Researcher: The target is a YdhG-like domain-containing protein from Flavobacteriales, possibly a single domain of it.

Its sequence is: MNPIQEYFYRIEEPDRSTLLFLRKKILESDQENITETFSFGLPFFKYKKKMLCYLYYSKKHKKHYVSFYHGDRLNHPELIQEGRKKFKILLINEEEDLPVQLILNLITEVKQFIKA

The starting design, a helical minibinder of 93 residues, is: MERLVRALRRARDEVARPSGQRRMAREIEEGLEEMVRSGEGMFDVMDFAVDVDNVLVDHEFWLERNRPDLLEEKLELMASLRRLADRIVRALR

Here is the predicted structure of the unmutated complex.
Amino acid sequence: MNPIQEYFYRIEEPDRSTLLFLRKKILESDQENITETFSFGLPFFKYKKKMLCYLYYSKKHKKHYVSFYHGDRLNHPELIQEGRKKFKILLINEEEDLPVQLILNLITEVKQFIKA
Amino acid sequence: MERLVRALRRARDEVARPSGQRRMAREIEEGLEEMVRSGEGMFDVMDFAVDVDNVLVDHEFWLERNRPDLLEEKLELMASLRRLADRIVRALR
């Protein structure tokens, strides 16, 4: 089992299935230019080999989240920064549908700031 | 942290040489360890490691086009940094 698969395997349901679905949608949105890596013990996504976003768990909020690079340049009201300098996060609420389109729209905004 | 990233960018040509790669790896490692000792949190360490990785990606593209003879050593530098950052981030999680 590769490190990315192992990371998701250790997450309890229903969060595991939700995050695996999100992972699939992110990769499918740009099969040519988005790749995934296991960096810093976390699943990272890169656009043209540059940092795009990553998935992690917030102990403070008790929720999984997507962290967006260039988040300091993003202004969406649901993003929070909490002392991060270049990232902002979007918390994934278990009680709501996964906001896939919002996440993909934010990824598109981040791509505007990446030079390859 | 920003100072370390700017220094790495200025030392681009040095990083492209084997001796420069070893020096920069040592400096980055010491910087990451000092950030942990000084009480900086996981997010600051991760921000630095990501910035370093992005700069090294730019150097990788340059090496592939101009100095492929040095490419293997640069990839080993990136792998070493990933292993170090992985240990530090896991310790802070």

What is the site like?

Modeller: It is mostly strands and loops, where the target's Phe40, Met51, Tyr54, Tyr69 and Phe87 offer hydrophobic surface among many lysines. The binder covers it mainly with helix 3, while helix 4 lies against Phe40. All structures here are computed, and every effect on binding is a prediction model's judgment of the interface, not a measurement.

Researcher: What does Asp53Glu do in binder helix 3?

Modeller: Predicted binding is essentially unchanged. Asp53 forms a salt bridge with the target's Lys46. Glutamate, one methylene longer, keeps that bridge and also rests against the lysine, so either acid seems to fit in this design. Aspartate stays.

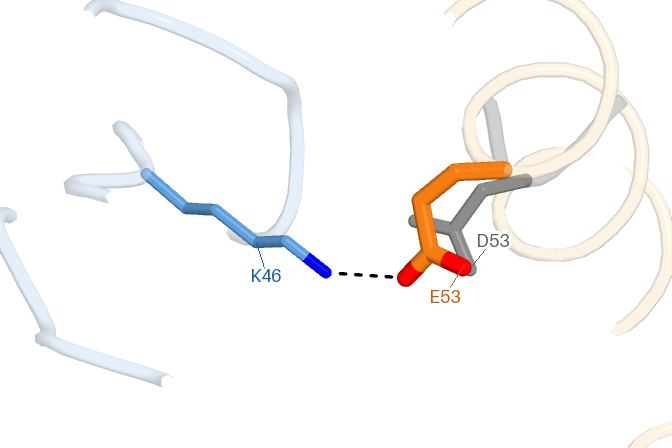
Asp53Glu beside target Lys46, with the old side chain gray, the new one orange and the target residue blue. These views use one predicted model apiece and draw its polar contacts as dashes; a bond that most other predictions lack is treated as absent in the text.

Researcher: And Val50Arg, in the same helix?

Modeller: Predicted binding is reduced. Val50 sits against the target's Met51, Tyr69 and Phe87, whereas the arginine variant has no reliable placement. A long, charged side chain probably suits this hydrophobic patch poorly, since burying a charge means stripping away its water.

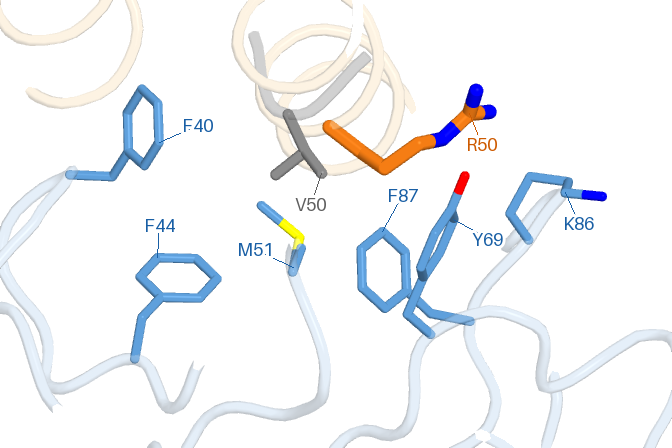
Val50Arg among target residues including Met51, Tyr69 and Phe87.

Researcher: What about Arg17Glu, in a binder loop?

Modeller: It is predicted to be harmless, with no real gain. Neither side chain makes lasting contact with the target, which may be why reversing the charge matters so little. The starting design remains the best design so far.

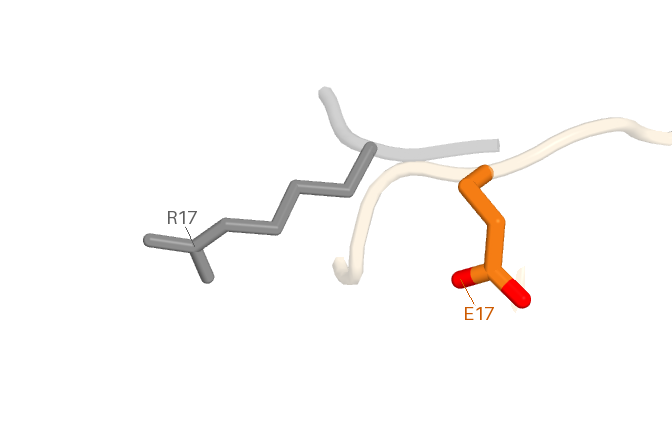
Arg17Glu, with the old binder laid onto the new pose and no target residue nearby.

Researcher: How do Asp47Trp and Glu60Tyr fare together in helix 3?

Modeller: This variant is predicted to bind far more tightly and becomes the best design so far. Asp47 hydrogen-bonds to the backbone of target Lys85 and touches Phe87. Trp47 instead hydrogen-bonds to target Tyr54 and lies against Arg84 and Phe87. Glu60 only grazes target Lys49, while Tyr60 packs against it. Aromatic rings can cover the long hydrocarbon stems of arginine and lysine, which may explain the gain, though this variant cannot divide the credit.

Other contacts shift too. Binder Phe43 moves from target Arg84 to Tyr56, against which binder Arg93 stops packing. Binder Glu2 gains a salt bridge with target Lys85, and binder Arg9 comes near the like charge of target Lys86.

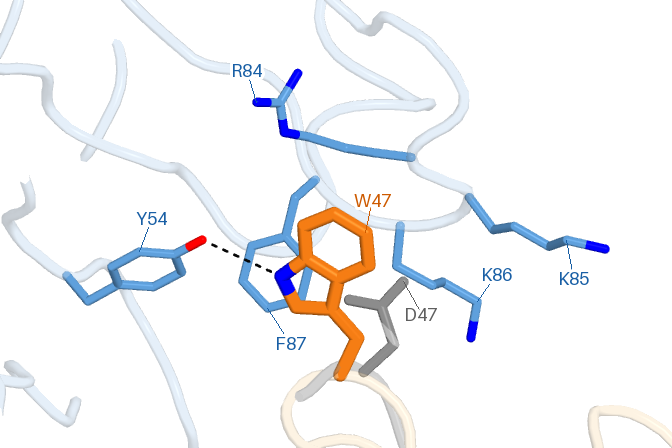
Asp47Trp with target Tyr54, Arg84, Lys85, Lys86 and Phe87.

Researcher: With both carried forward, what does Arg93Gln do at the binder's end?

Modeller: It greatly reduces predicted binding. Arg93 here hydrogen-bonds to the target's Tyr56 and Phe40 backbone, and with glutamine the model cannot place the binder confidently. Glutamine can also donate hydrogen bonds, so arginine's reach or charge may be what matters.

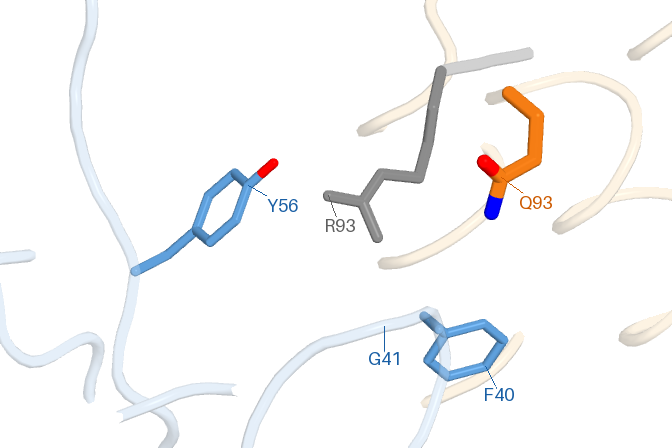
Arg93Gln laid onto the earlier design's pose, near target Phe40, Gly41 and Tyr56.

Researcher: What happens with Lys74Phe, in binder helix 4?

Modeller: The variant underperforms badly in silico. Neither residue steadily touches the target, yet packing is lost between binder Asn54 and target Tyr69, and between binder Tyr60 and target Lys49. The effect seems indirect, and the contacts do not reveal its cause.

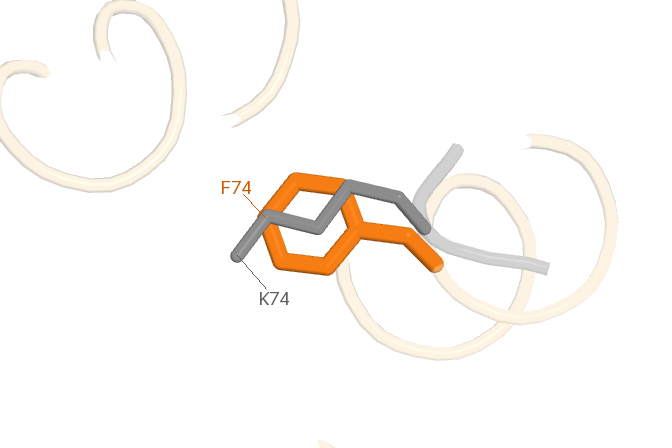
Lys74Phe, with no target residue close enough to draw.

Researcher: And Ala85Arg, further along that helix?

Modeller: It is predicted to be very harmful. Ala85 lies against target Phe40, and the arginine variant finds no dependable pose. A methyl group may let the helix approach the ring more closely than a long, charged side chain would.

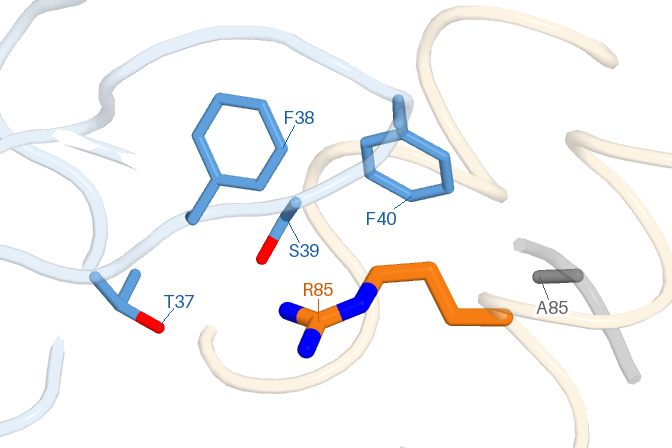
Ala85Arg laid onto the earlier design's pose, by target Thr37, Phe38, Ser39 and Phe40.

Researcher: What about Arg90Lys, also in helix 4?

Modeller: That variant is much less likely to bind, by the model. Arg90 also leans on target Phe40, and with lysine the arrangement becomes uncertain. Both are positive, so charge alone appears insufficient. Arginine's flat guanidinium group may suit the aromatic ring better.

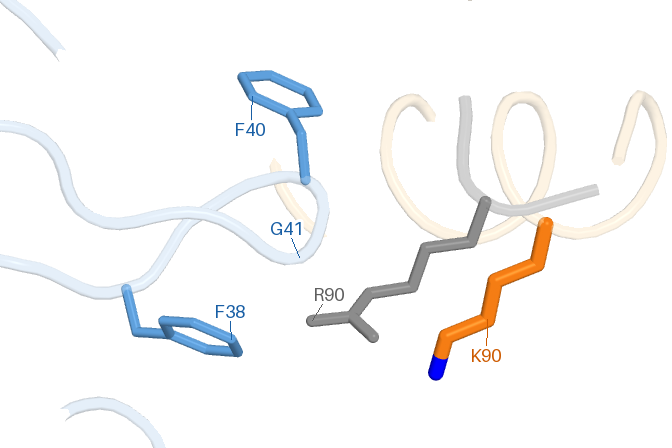
Arg90Lys laid onto the earlier design's pose, near target Phe38, Phe40 and Gly41.

Researcher: What comes of pairing Val50Met with Asp58Trp in helix 3?

Modeller: Predicted binding is sharply reduced. The pair alters both Val50's hydrophobic packing and Asp58's salt bridge with target Lys50, and no trustworthy pose emerges. Methionine may be too long for the patch, and tryptophan cannot form the bridge. Either could be responsible.

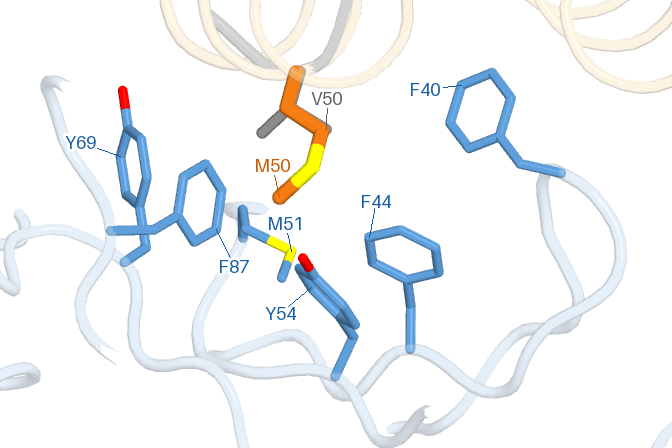
Val50Met laid onto the earlier design's pose, among target residues including Met51, Tyr69 and Phe87.

Researcher: How does Ala85Leu do?

Modeller: It is predicted to bind far more weakly. Alanine's contact with target Phe40 gives way to an unsettled pose. Since hydrophobic leucine and charged arginine both fare poorly, size is the likelier problem at this binder position.

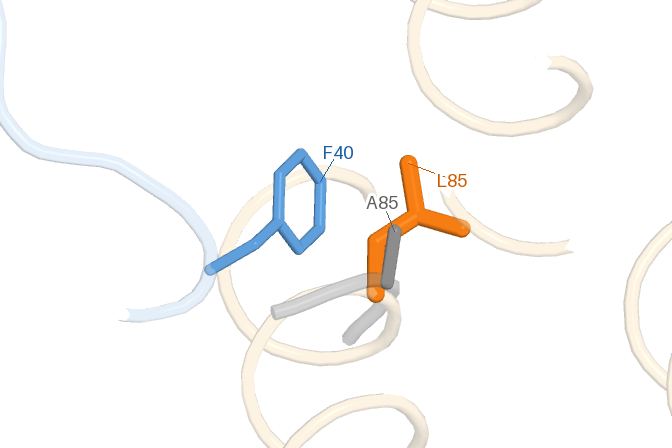
Ala85Leu beside target Phe40.

Researcher: And Val50Phe together with Asp58Tyr?

Modeller: The pair is predicted to be strongly harmful. Neither ring can be placed reliably where valine meets target Met51, Tyr69 and Phe87 and aspartate meets Lys50. Every replacement for Val50 so far is larger, which suggests limited room, but both double mutations also remove the acid, so the causes remain entangled.

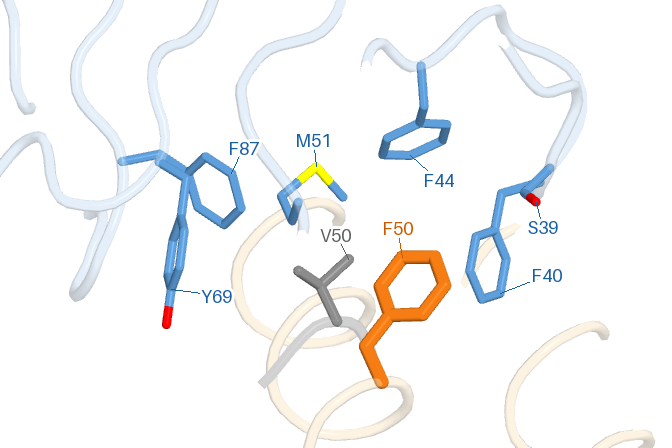
Val50Phe among target residues including Phe40, Met51, Tyr69 and Phe87.

Researcher: What does Phe61Tyr do in helix 3?

Modeller: Predicted binding is improved, making this the best design so far. Phe61 rests on target Lys49. Tyrosine keeps that contact, reaches target Ala116 and hydrogen-bonds to the backbone of target Lys48. The added hydroxyl plausibly supplies a polar anchor without sacrificing the ring's packing.

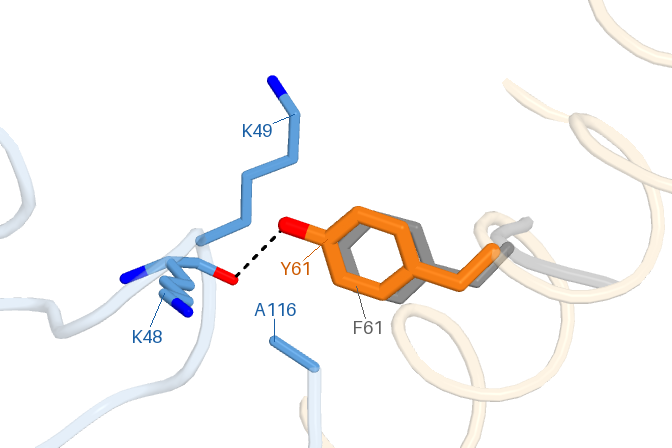
Phe61Tyr with target Lys48, Lys49 and Ala116.

Researcher: From there, what about Tyr61Asp?

Modeller: Predicted binding drops steeply. Tyrosine's contacts with target Lys48, Lys49 and Ala116 give way to a poorly defined pose. An acid might seem a natural partner for lysines, but aspartate probably lacks the reach and broad surface that either ring provides.

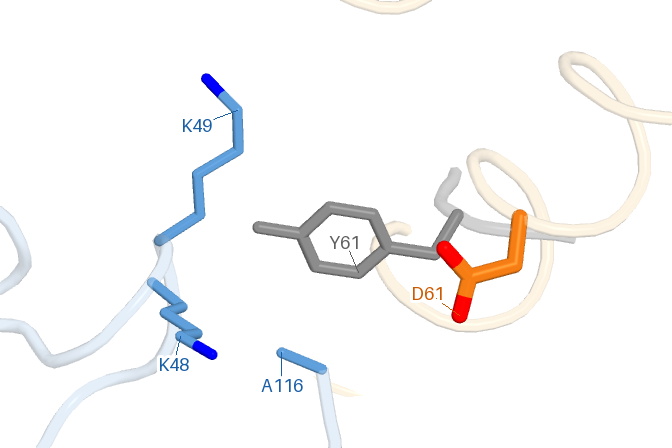
Tyr61Asp laid onto the earlier design's pose, near target Lys48, Lys49 and Ala116.

Researcher: And Glu73Arg, in binder helix 4?

Modeller: It is predicted to be helpful and joins the best design so far. Neither glutamate nor arginine has a stable contact with the target, so the contacts do not explain the gain.

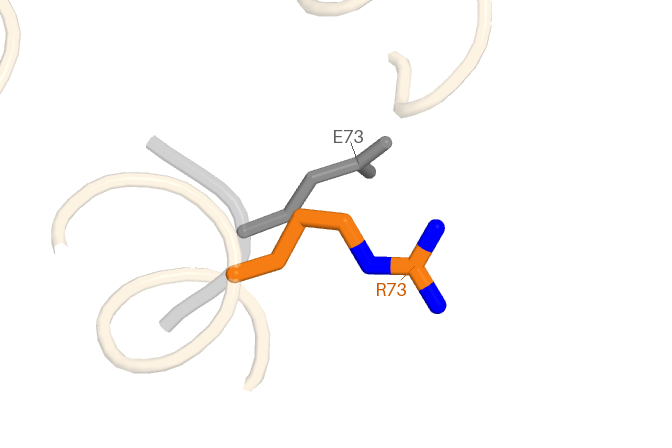
Glu73Arg, with no target residue close enough to draw.

Researcher: What happens with Tyr60Glu, which restores the starting residue?

Modeller: The variant is predicted to bind much more weakly. Tyr60 lies against target Lys49, and glutamate leaves the binder without a convincing pose despite its complementary charge. This isolates one half of the earlier pair: Tyr60 matters in the present design, probably through its ring's packing.

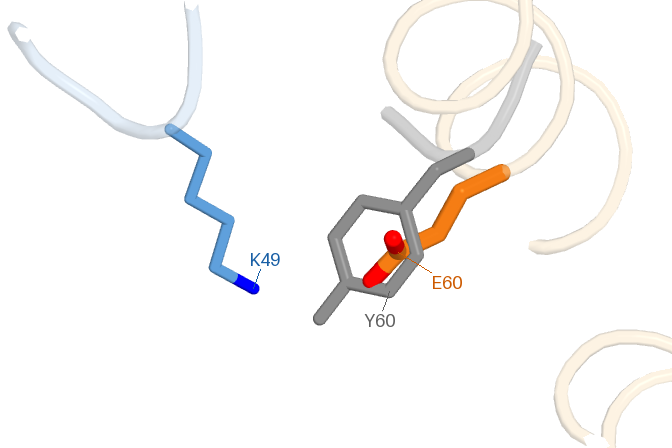
Tyr60Glu beside target Lys49.

Researcher: How does Asp53Glu fare on the best design so far?

Modeller: Here it greatly reduces predicted binding. Asp53 bridges to target Lys46, but Glu53 now holds no steady contact, and binder Met42 loses its packing against target Tyr56. The same mutation is neutral in the starting design, so the intervening mutations may have left less freedom to accommodate a longer acid.

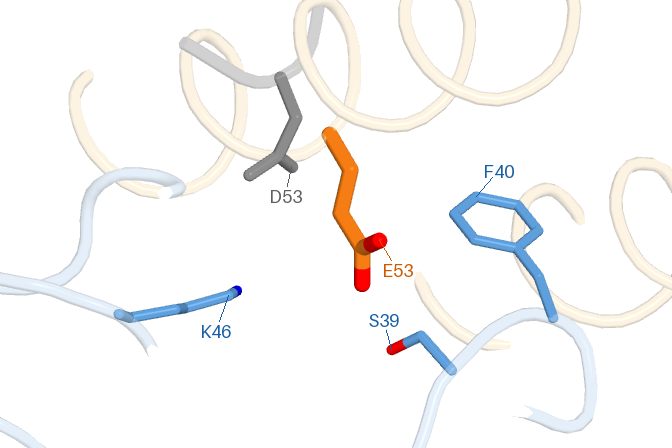
Asp53Glu with target Ser39, Phe40 and Lys46.

Researcher: What about Trp47Asp and Tyr60Glu together?

Modeller: That variant underperforms heavily in silico. It removes the tryptophan that meets target Tyr54, Arg84 and Phe87, along with the tyrosine on target Lys49, and its placement is unreliable. Because Tyr60Glu alone is already predicted to be very harmful, Trp47's own contribution remains unresolved.

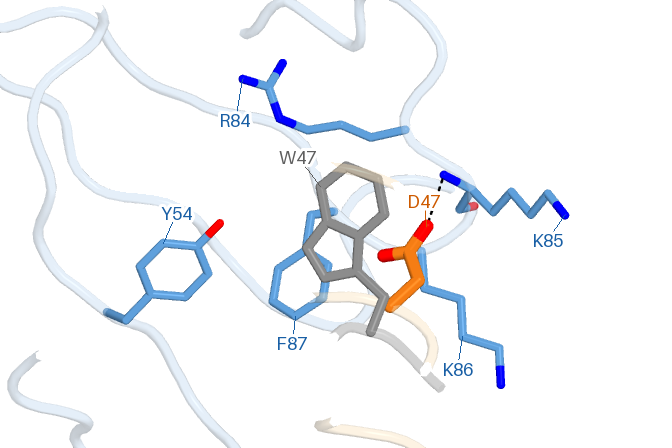
Trp47Asp with target Tyr54, Arg84, Lys85, Lys86 and Phe87.

Researcher: What does Phe43Val do in helix 3?

Modeller: By the model, it makes binding far less likely. Phe43 packs against target Tyr56, while valine yields no clear pose. Valine is hydrophobic too, but is probably too short to replace a contact between rings.

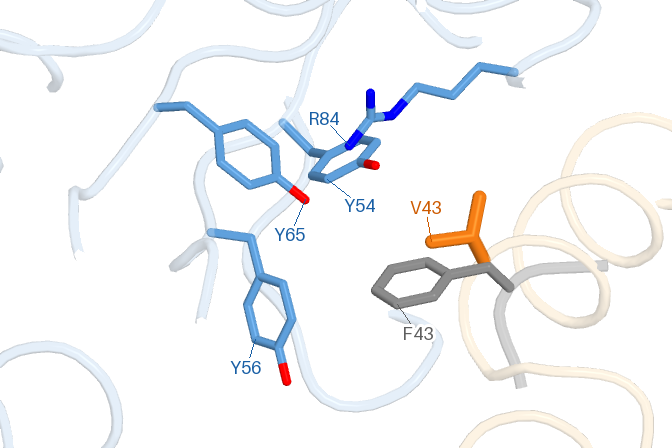
Phe43Val with target Tyr54, Tyr56, Tyr65 and Arg84.

Researcher: And Pro18Ala, in binder helix 2?

Modeller: Predicted binding is greatly reduced. Pro18 has no persistent target contact, yet the alanine variant cannot be positioned with confidence. Proline's rigid backbone may help shape the binder, but the contacts offer no explanation.

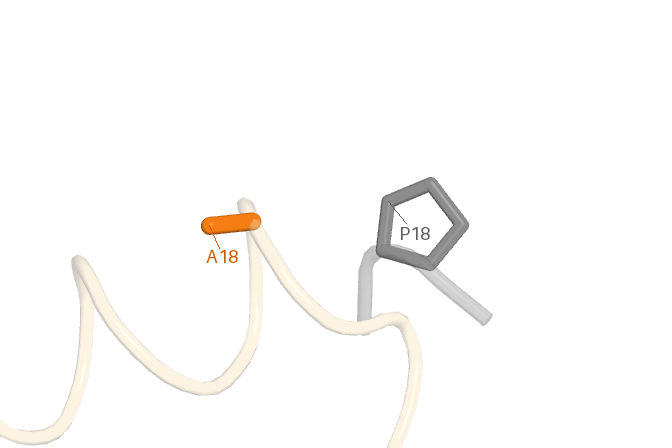
Pro18Ala laid onto the earlier design's pose, with no target residue nearby.

Researcher: Which design comes out best overall?

Modeller: The one carrying Asp47Trp, Glu60Tyr, Phe61Tyr and Glu73Arg. It far outperforms the start in silico, and its interface is confidently predicted.

Its sequence is: MERLVRALRRARDEVARPSGQRRMAREIEEGLEEMVRSGEGMFDVMWFAVDVDNVLVDHYYWLERNRPDLLERKLELMASLRRLADRIVRALR

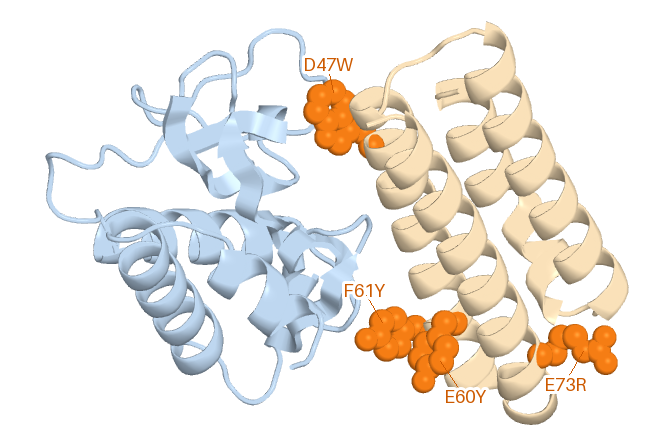
The final complex, with the target pale blue, the binder pale orange and side chains that differ from the start as orange spheres.

Researcher: So what does this target want from a binder?

Modeller: The predictions favor aromatic side chains along binder helix 3: Phe43 against target Tyr56, Tyr60 and Tyr61 against target Lys49, and Trp47 by target Tyr54, Arg84 and Phe87, although Trp47 is never assessed alone. Between them, they favor compact Val50 on the hydrophobic patch and short Asp53 at target Lys46. Asp58 pairs with target Lys50, but it too is only changed in company.

Around target Phe40, they favor a small Ala85 and arginines at binder positions 90 and 93, though Arg93 is not among the final design's contacts. Away from the interface, they prefer Pro18, Arg73 and Lys74, for unclear reasons.

They argue against enlarging binder positions 50 or 85, and against trading rings for acids merely because lysines are close. Even conservative mutations such as Arg90Lys and Asp53Glu can carry a large predicted cost, and one that is tolerated in one design may not be in the next.